# Reading nanobody mutations against a Mycobacteriaceae hydroxylase

A tryptophan on a short helix marks this site on the target, a hydroxylase from Mycobacteriaceae, alongside strands and loops rich in nonpolar residues. Every structure and binding outcome here comes from computation rather than experiment.

Target sequence: MPTREETPLGAPAWIDLASSDLEKSKAFYGALFGWTLHEAGPEYGGYVNAYKDGKAVAGMISNNPEWNAPDGWTTYFATDDIDATLSKVADNGGGNCMQAMEVPQLGYMGLFGDPSGAVVGLWQPLAHKGFQLVAEAGAPVWHELNTREYDKAVDFYTKVLGWNTKVEGDSDDFRYACAQHDGEPIAGVNDASVGQWALPDGVPAHWAVYFGTDDTDASAAKVVELGGVVLTPAQDTPYGRMAQVRDTTGGTFWLCSVGS

Starting nanobody (VHH): EVQLVESGGGLVQPGGSLTLSCAASGSSIMVLSLAWYRQAPGKKRELVAGISYDGSTKYMDSVKGRFTISRDNAKNSVYLQMNSLRAEDTAVYYCYARLLAGYLGYEDYWGQGTLVTVSS

Structure prediction before any mutation:
Amino acid sequence: MPTREETPLGAPAWIDLASSDLEKSKAFYGALFGWTLHEAGPEYGGYVNAYKDGKAVAGMISNNPEWNAPDGWTTYFATDDIDATLSKVADNGGGNCMQAMEVPQLGYMGLFGDPSGAVVGLWQPLAHKGFQLVAEAGAPVWHELNTREYDKAVDFYTKVLGWNTKVEGDSDDFRYACAQHDGEPIAGVNDASVGQWALPDGVPAHWAVYFGTDDTDASAAKVVELGGVVLTPAQDTPYGRMAQVRDTTGGTFWLCSVGS
Amino acid sequence: EVQLVESGGGLVQPGGSLTLSCAASGSSIMVLSLAWYRQAPGKKRELVAGISYDGSTKYMDSVKGRFTISRDNAKNSVYLQMNSLRAEDTAVYYCYARLLAGYLGYEDYWGQGTLVTVSS
């Protein structure tokens, strides 16, 4: 059971959902993954922590309901020096960064745009060490960038997050690289300009989150039952059986089979 | 701290066009949800158009097809192209930004406003 006490540097440390209807999101993910949802203290602006089997797996925060805008998951990457990391973002073609923001007692956060316009988070831990459960049903299992600027993205994250990457696909229809930590893949970069995994026109570059499931088809059906939508039907891949879905407030994520 | 400075307001005849600009500093617009609001004399401030960091847009019904919100990451700016202007579009227009700051919640930022007057 992959419990986690610390996040490797440059690896995904945390995720949170910006939700235009937080009560709908709590109900959706609670029913789908068996999460329990607990509000952090009032000093944390109504932030909600999600737990699977008593272990932290994600956060949620209210988006602006007036816009009824599509919601989204943000992935936060671990750093031990957030100011230095944000400086590297600026030096390597990322968006203008804001100063790191202290989250009292828990850590420091930052947000930036990569060269392809994907929004990315940074986390420098204090008490909040990131995910407490990964790679199981109802927990995060993978994180990947979908970008049309594949070569620039690999170079950017190498320089900014200190990634060592391994090419997993390098054909005309599939280009993919994985960041490595101690010989294990920690995140992926997908060339979203080619092949069956190309992004539809109008969909911007983004970091996608994959949640584990014991049965991808059953979970996708449950998503529909709960009022969500299947965007990419379940299909087998070398990494598991995967489906892309949309939650009840417009947030998208992938389901990926685990444990078989 | 994020600061927003609007420009491009002025006097324009009905049926005319105007482009409002909002320059952001202190943060990249890539990590902001951005919008234009307006407030006519004696009216409540109302959303005109918004663009989220993922590129999705929203428009109030009375401006759909006439107004277009856009952003330029290189200039760290957001724009409102206003076409086919009507007298009822007369208002002070405000640039607005929201930063979603995780455990810190969110932060809202407002510009000082720029006046648009549509009259013959």

Residues are numbered sequentially along each chain, not by an antibody scheme. Each candidate mutates the running best nanobody and is ranked against it.

## S52W+L104F

Problem: What follows from aromatic rings at CDR2 Ser52 and CDR3 Leu104?

Solution: The candidate scores below the running best, the starting design. Ser52 originally grazes target Trp67 and Ala69, while Leu104 rests against target Met101 and Val103. Either ring might crowd its neighbours, but no reliable pose emerges to show which.

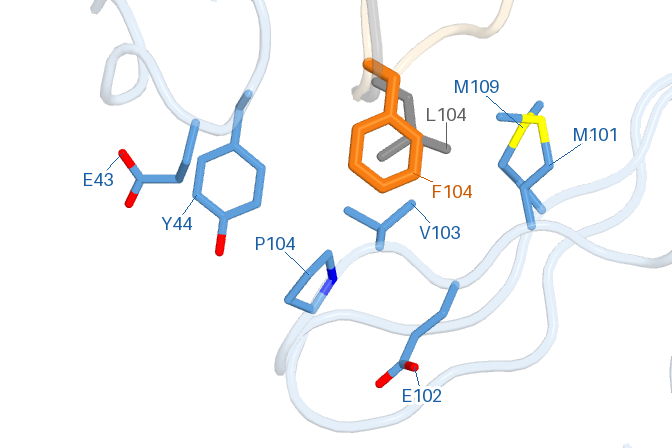
L104F near target Met101 and Val103, with the old side chain gray, the new one orange and target residues blue. Throughout, dashed lines are the polar contacts of just the one model drawn; the text counts only contacts that most of the models share.

## M30F+A101G

Problem: How does the design fare when CDR1 Met30 becomes aromatic and CDR3 Ala101 becomes glycine?

Solution: The modelled interaction gets much weaker. Beforehand, Met30 lies against target Gly113 and Gly117, and Ala101 against target Met101; afterwards, the binder cannot be placed confidently. A rigid ring, a looser loop or both could be responsible.

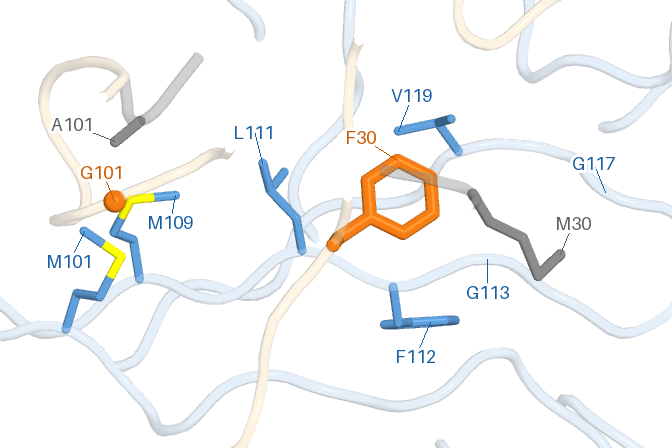
M30F+A101G laid onto the earlier pose, near target Met101, Gly113 and Gly117.

## Y103F

Problem: Does the hydroxyl of CDR3 Tyr103 matter?

Solution: Removing it is predicted to be harmful. Tyr103 sits among target Tyr44, Tyr47, Val103 and Leu106 and hydrogen-bonds to target Asn49 and His128. Phenylalanine cannot make those bonds, which probably explains the decline, although its pose is uncertain.

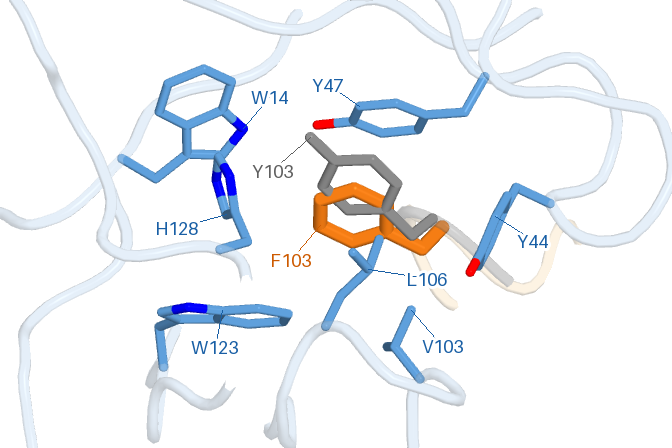
Y103F among target Tyr44, Tyr47 and His128.

## Y96W+G105I

Problem: What happens when Tyr96 and Gly105, both in CDR3, grow larger?

Solution: This pair ranks below the running best. Tyr96 originally leans on target Trp67, and Gly105 skims target Tyr44, Gly45 and Ile61. Added bulk may not fit, but the candidate has no dependable pose and neither mutation is isolated.

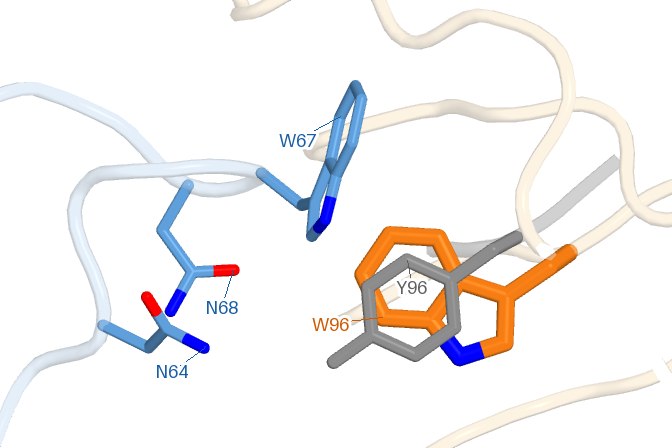
Y96W beside target Asn64, Trp67 and Asn68.

## Y96Q

Problem: What does flexible, polar glutamine do in place of CDR3 Tyr96?

Solution: It is predicted to be helpful, and Y96Q is carried forward. Gln96 has no steady partner, so this position's contact with target Trp67 disappears, as do binder Ala35's contact there and binder Tyr37's hydrogen bond to target Glu66. Meanwhile binder Ser27 reaches target Cys97, and binder Ala101 reaches target Met109. Removing the ring may let the nanobody settle differently.

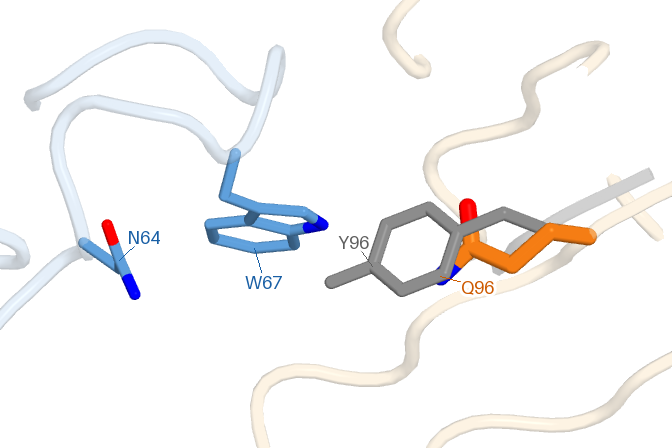
Y96Q beside target Asn64 and Trp67.

## S28G+R98K

Problem: How do glycine for CDR1 Ser28 and lysine for CDR3 Arg98 compare?

Solution: Together they score far below the running best. Ser28 touches target Gly95 and shares a backbone hydrogen bond with target Asn96, while Arg98 only brushes target Asn64. Glycine's flexibility could loosen that backbone pairing, but no trustworthy pose results, and lysine may contribute.

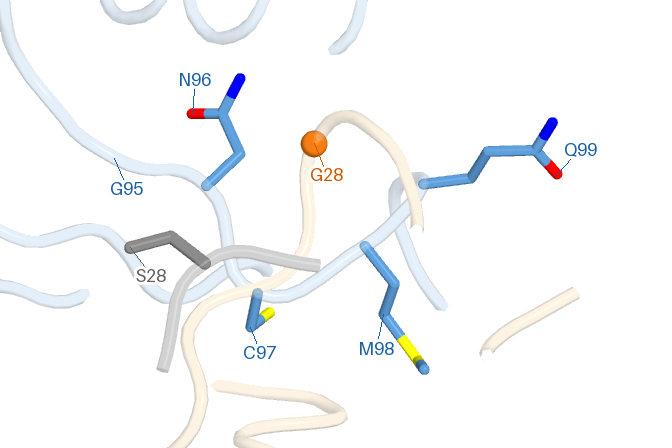
S28G laid onto the earlier pose, near target Gly95, Asn96 and Cys97.

## E107I

Problem: What comes of exchanging charged Glu107 in CDR3 for isoleucine?

Solution: The modelled interaction gets much stronger, and E107I joins the running best. Glu107 has no steady contact, whereas Ile107 lightly touches target Met101. Binder Lys58 also gains a hydrogen bond to the backbone of target Glu66, and binder Leu100 meets target Asn63. A nonpolar neighbour plausibly suits methionine, though so light a touch hardly explains so large a gain.

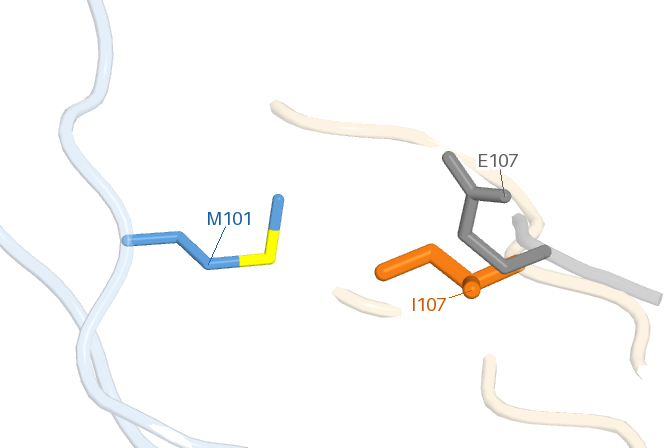
E107I beside target Met101.

## S33I+R98G

Problem: What if CDR1 Ser33 becomes isoleucine while CDR3 Arg98 becomes glycine?

Solution: The candidate scores far above the running best, and both mutations are kept. Ser33 contacts target Trp67; Ile33 instead lies against target Asn68 and Ala69. Arg98 only skims target Asn64 and Trp67, and Gly98 has no lasting contact. New nonpolar packing, removal of a long charged side chain or both may help.

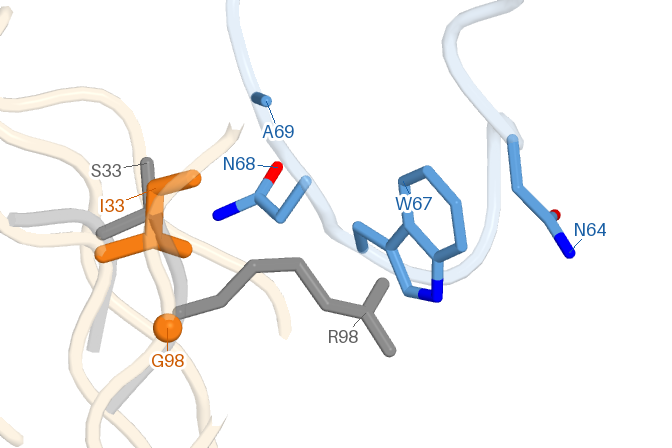
S33I+R98G near target Asn64, Trp67, Asn68 and Ala69.

## M30N

Problem: How does shorter, polar asparagine perform in place of CDR1 Met30?

Solution: The mutation is predicted to be harmful. Met30 covers target Gly95, Gly113 and Gly117, whereas Asn30 merely grazes target Gly95, Gly113 and Asp114. Binder Val31 also loses target Phe112. This glycine-rich surface seems to prefer a long, pliable, nonpolar side chain.

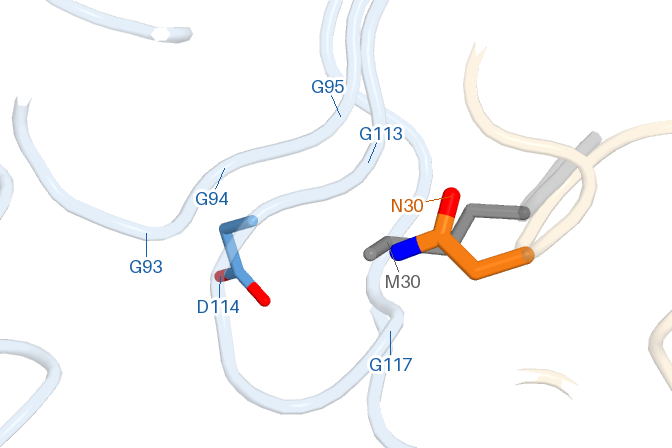
M30N near target Gly95, Gly113, Asp114 and Gly117.

## T57E

Problem: What does a negative charge do at CDR2 Thr57?

Solution: It is predicted to be harmless, and the running best stands. Thr57 only brushes target Asn68, and Glu57 finds no steady partner, so this position probably contributes little.

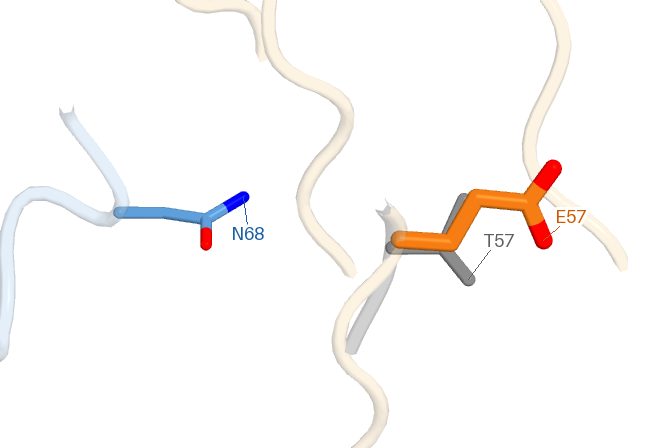
T57E beside target Asn68.

## G102S

Problem: What changes when CDR3 Gly102 acquires a small polar side chain?

Solution: The candidate scores about level and is not kept. Gly102 loosely borders target Asp16, Tyr47, Ile61, Tyr76 and Met109; Ser102 hydrogen-bonds to that aspartate and fits against target Tyr76 and Met109. Losses nearby may offset this, as binder Leu99, Leu100 and Tyr103 release target Cys97, Ala18 and Trp123, respectively.

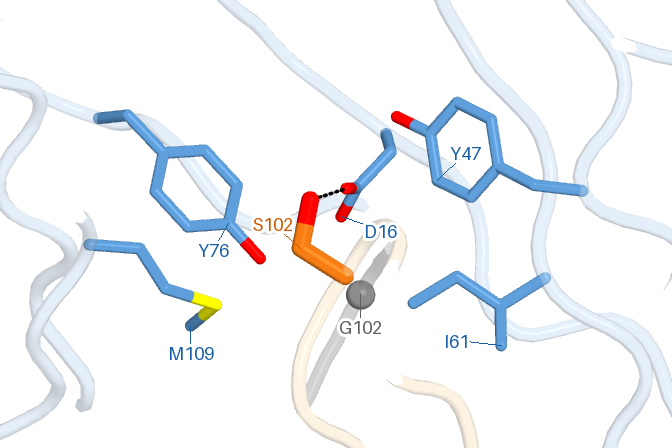
G102S among target Asp16, Tyr76 and Met109.

## D54E

Problem: What is the effect of lengthening CDR2 Asp54 while keeping its charge?

Solution: The modelled interaction gets weaker. Asp54 rests on target Pro70, but Glu54 moves to target Pro204. Binder Val31 and Leu32 lose target Val119 and Cys97, respectively. Although other contacts form, the extra reach may shift CDR1 unfavorably.

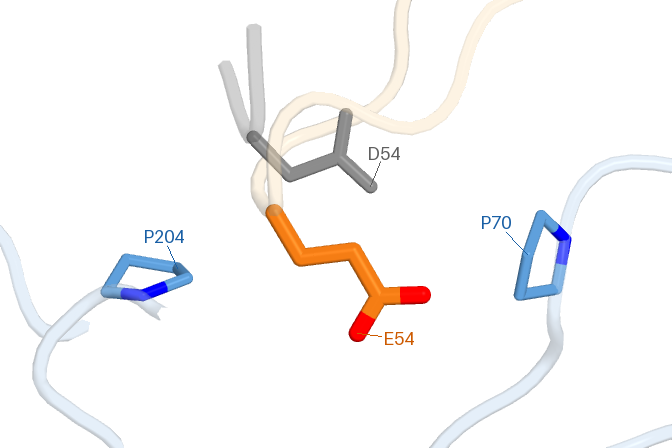
D54E near target Pro70 and Pro204.

## L100G

Problem: How does the design respond to glycine at CDR3 Leu100?

Solution: It falls far below the running best. Leu100 nestles among target Ala18, Ile61, Asn63 and Trp67, while Gly100 scarcely reaches target Trp67 and Leu111. Binder Tyr103 also loses its hydrogen bond to target His128. Leucine likely fills a hollow and steadies the loop.

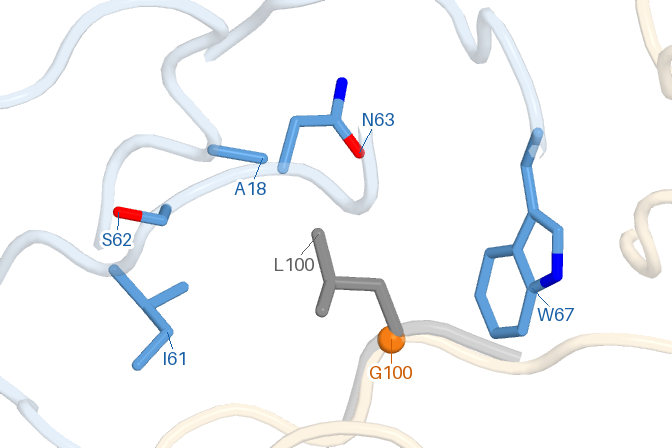
L100G among target Ala18, Ile61, Asn63 and Trp67.

## I51N

Problem: What happens when nonpolar Ile51 in CDR2 turns polar?

Solution: The modelled interaction is about unchanged, so Ile51 stays. Either residue only grazes target Asn68. Binder Ser27 gains hydrogen bonds to the target backbone while binder Ile33 and Leu100 lose some packing, changes that may cancel.

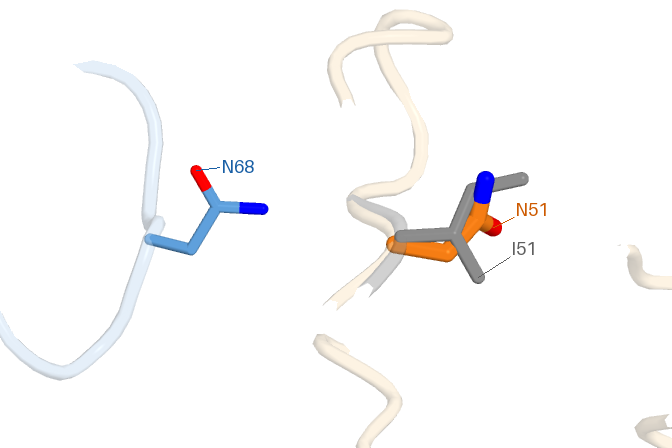
I51N beside target Asn68.

## L32Y+G102I

Problem: What results from larger side chains at CDR1 Leu32 and CDR3 Gly102?

Solution: The pair is predicted to be very harmful. Leu32 presses on target Cys97, whereas Tyr32 just skims target Met98. Ile102 replaces glycine's light contacts with packing against target Trp14, Tyr47, Tyr76, Met109 and Trp123, while binder Leu99, Leu100 and Tyr103 lose partners. Those same losses accompany the harmless G102S, so they alone do not explain the drop, and either mutation could be responsible.

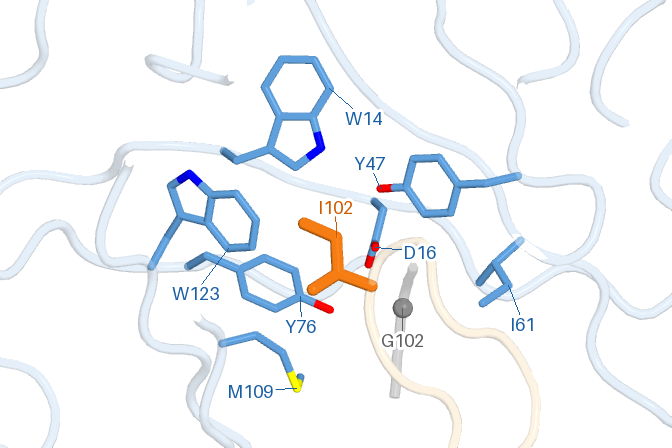
G102I among target Trp14, Tyr47, Tyr76, Met109 and Trp123.

## K58H+A101W

Problem: Where does a candidate with histidine for CDR2 Lys58 and tryptophan for CDR3 Ala101 rank?

Solution: It scores far below the running best. Lys58 hydrogen-bonds to the backbone of target Glu66 and touches target Asn68, while Ala101 lightly meets target Met98, Met109 and Leu111. Histidine may be too short or tryptophan too large; without a reliable pose, the cause stays open.

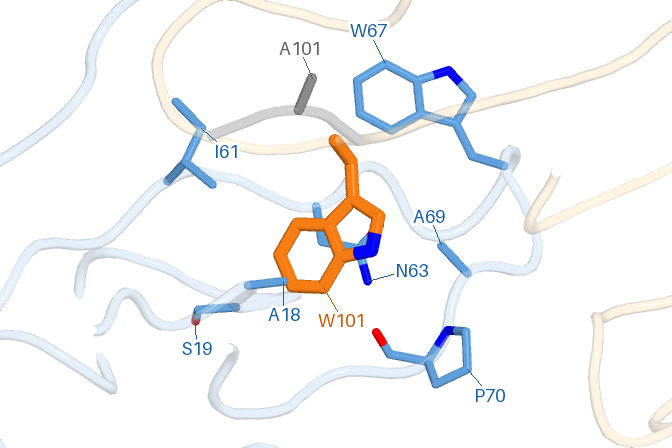
A101W laid onto the earlier pose, near target Ala18, Ile61, Asn63 and Trp67.

## What this target wants from a binder

The overall best carries S33I+Y96Q+R98G+E107I. It scores far above the start and has a confidently predicted interface.

Best sequence: EVQLVESGGGLVQPGGSLTLSCAASGSSIMVLILAWYRQAPGKKRELVAGISYDGSTKYMDSVKGRFTISRDNAKNSVYLQMNSLRAEDTAVYYCQAGLLAGYLGYIDYWGQGTLVTVSS

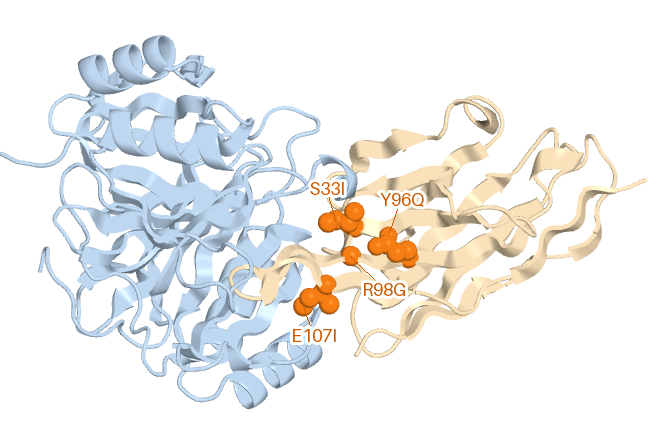
The whole final complex, target pale blue and binder pale orange, with side chains that differ from the start as orange spheres.

The predictions favor a CDR3 built around Tyr103, with its ring among the target's aromatics and its hydrogen bonds to target Asn49 and His128, and around nonpolar Leu100 beside target Ile61 and Trp67. Binder Leu99, Leu104 and Ile107 cover the target's methionine-rich patch, and isoleucine is strongly preferred to glutamate at binder position 107.

In CDR1, the favored design pairs Ser28's backbone with target Asn96 and presents nonpolar Met30, Val31, Leu32 and Ile33, the last supported only together with Gly98. CDR2 places short Asp54 on target Pro70 and Lys58 at the backbone of target Glu66. At binder position 96, glutamine is favored over tyrosine, while positions 51 and 57 tolerate the polar replacements tried and position 102 accepts glycine or serine.

The predictions argue against removing the binder's Tyr103 hydroxyl or Leu100 side chain, replacing Met30 with asparagine, or lengthening Asp54. Every candidate that adds aromatic bulk also scores lower, though each carries a pair of mutations, so that warning is tentative.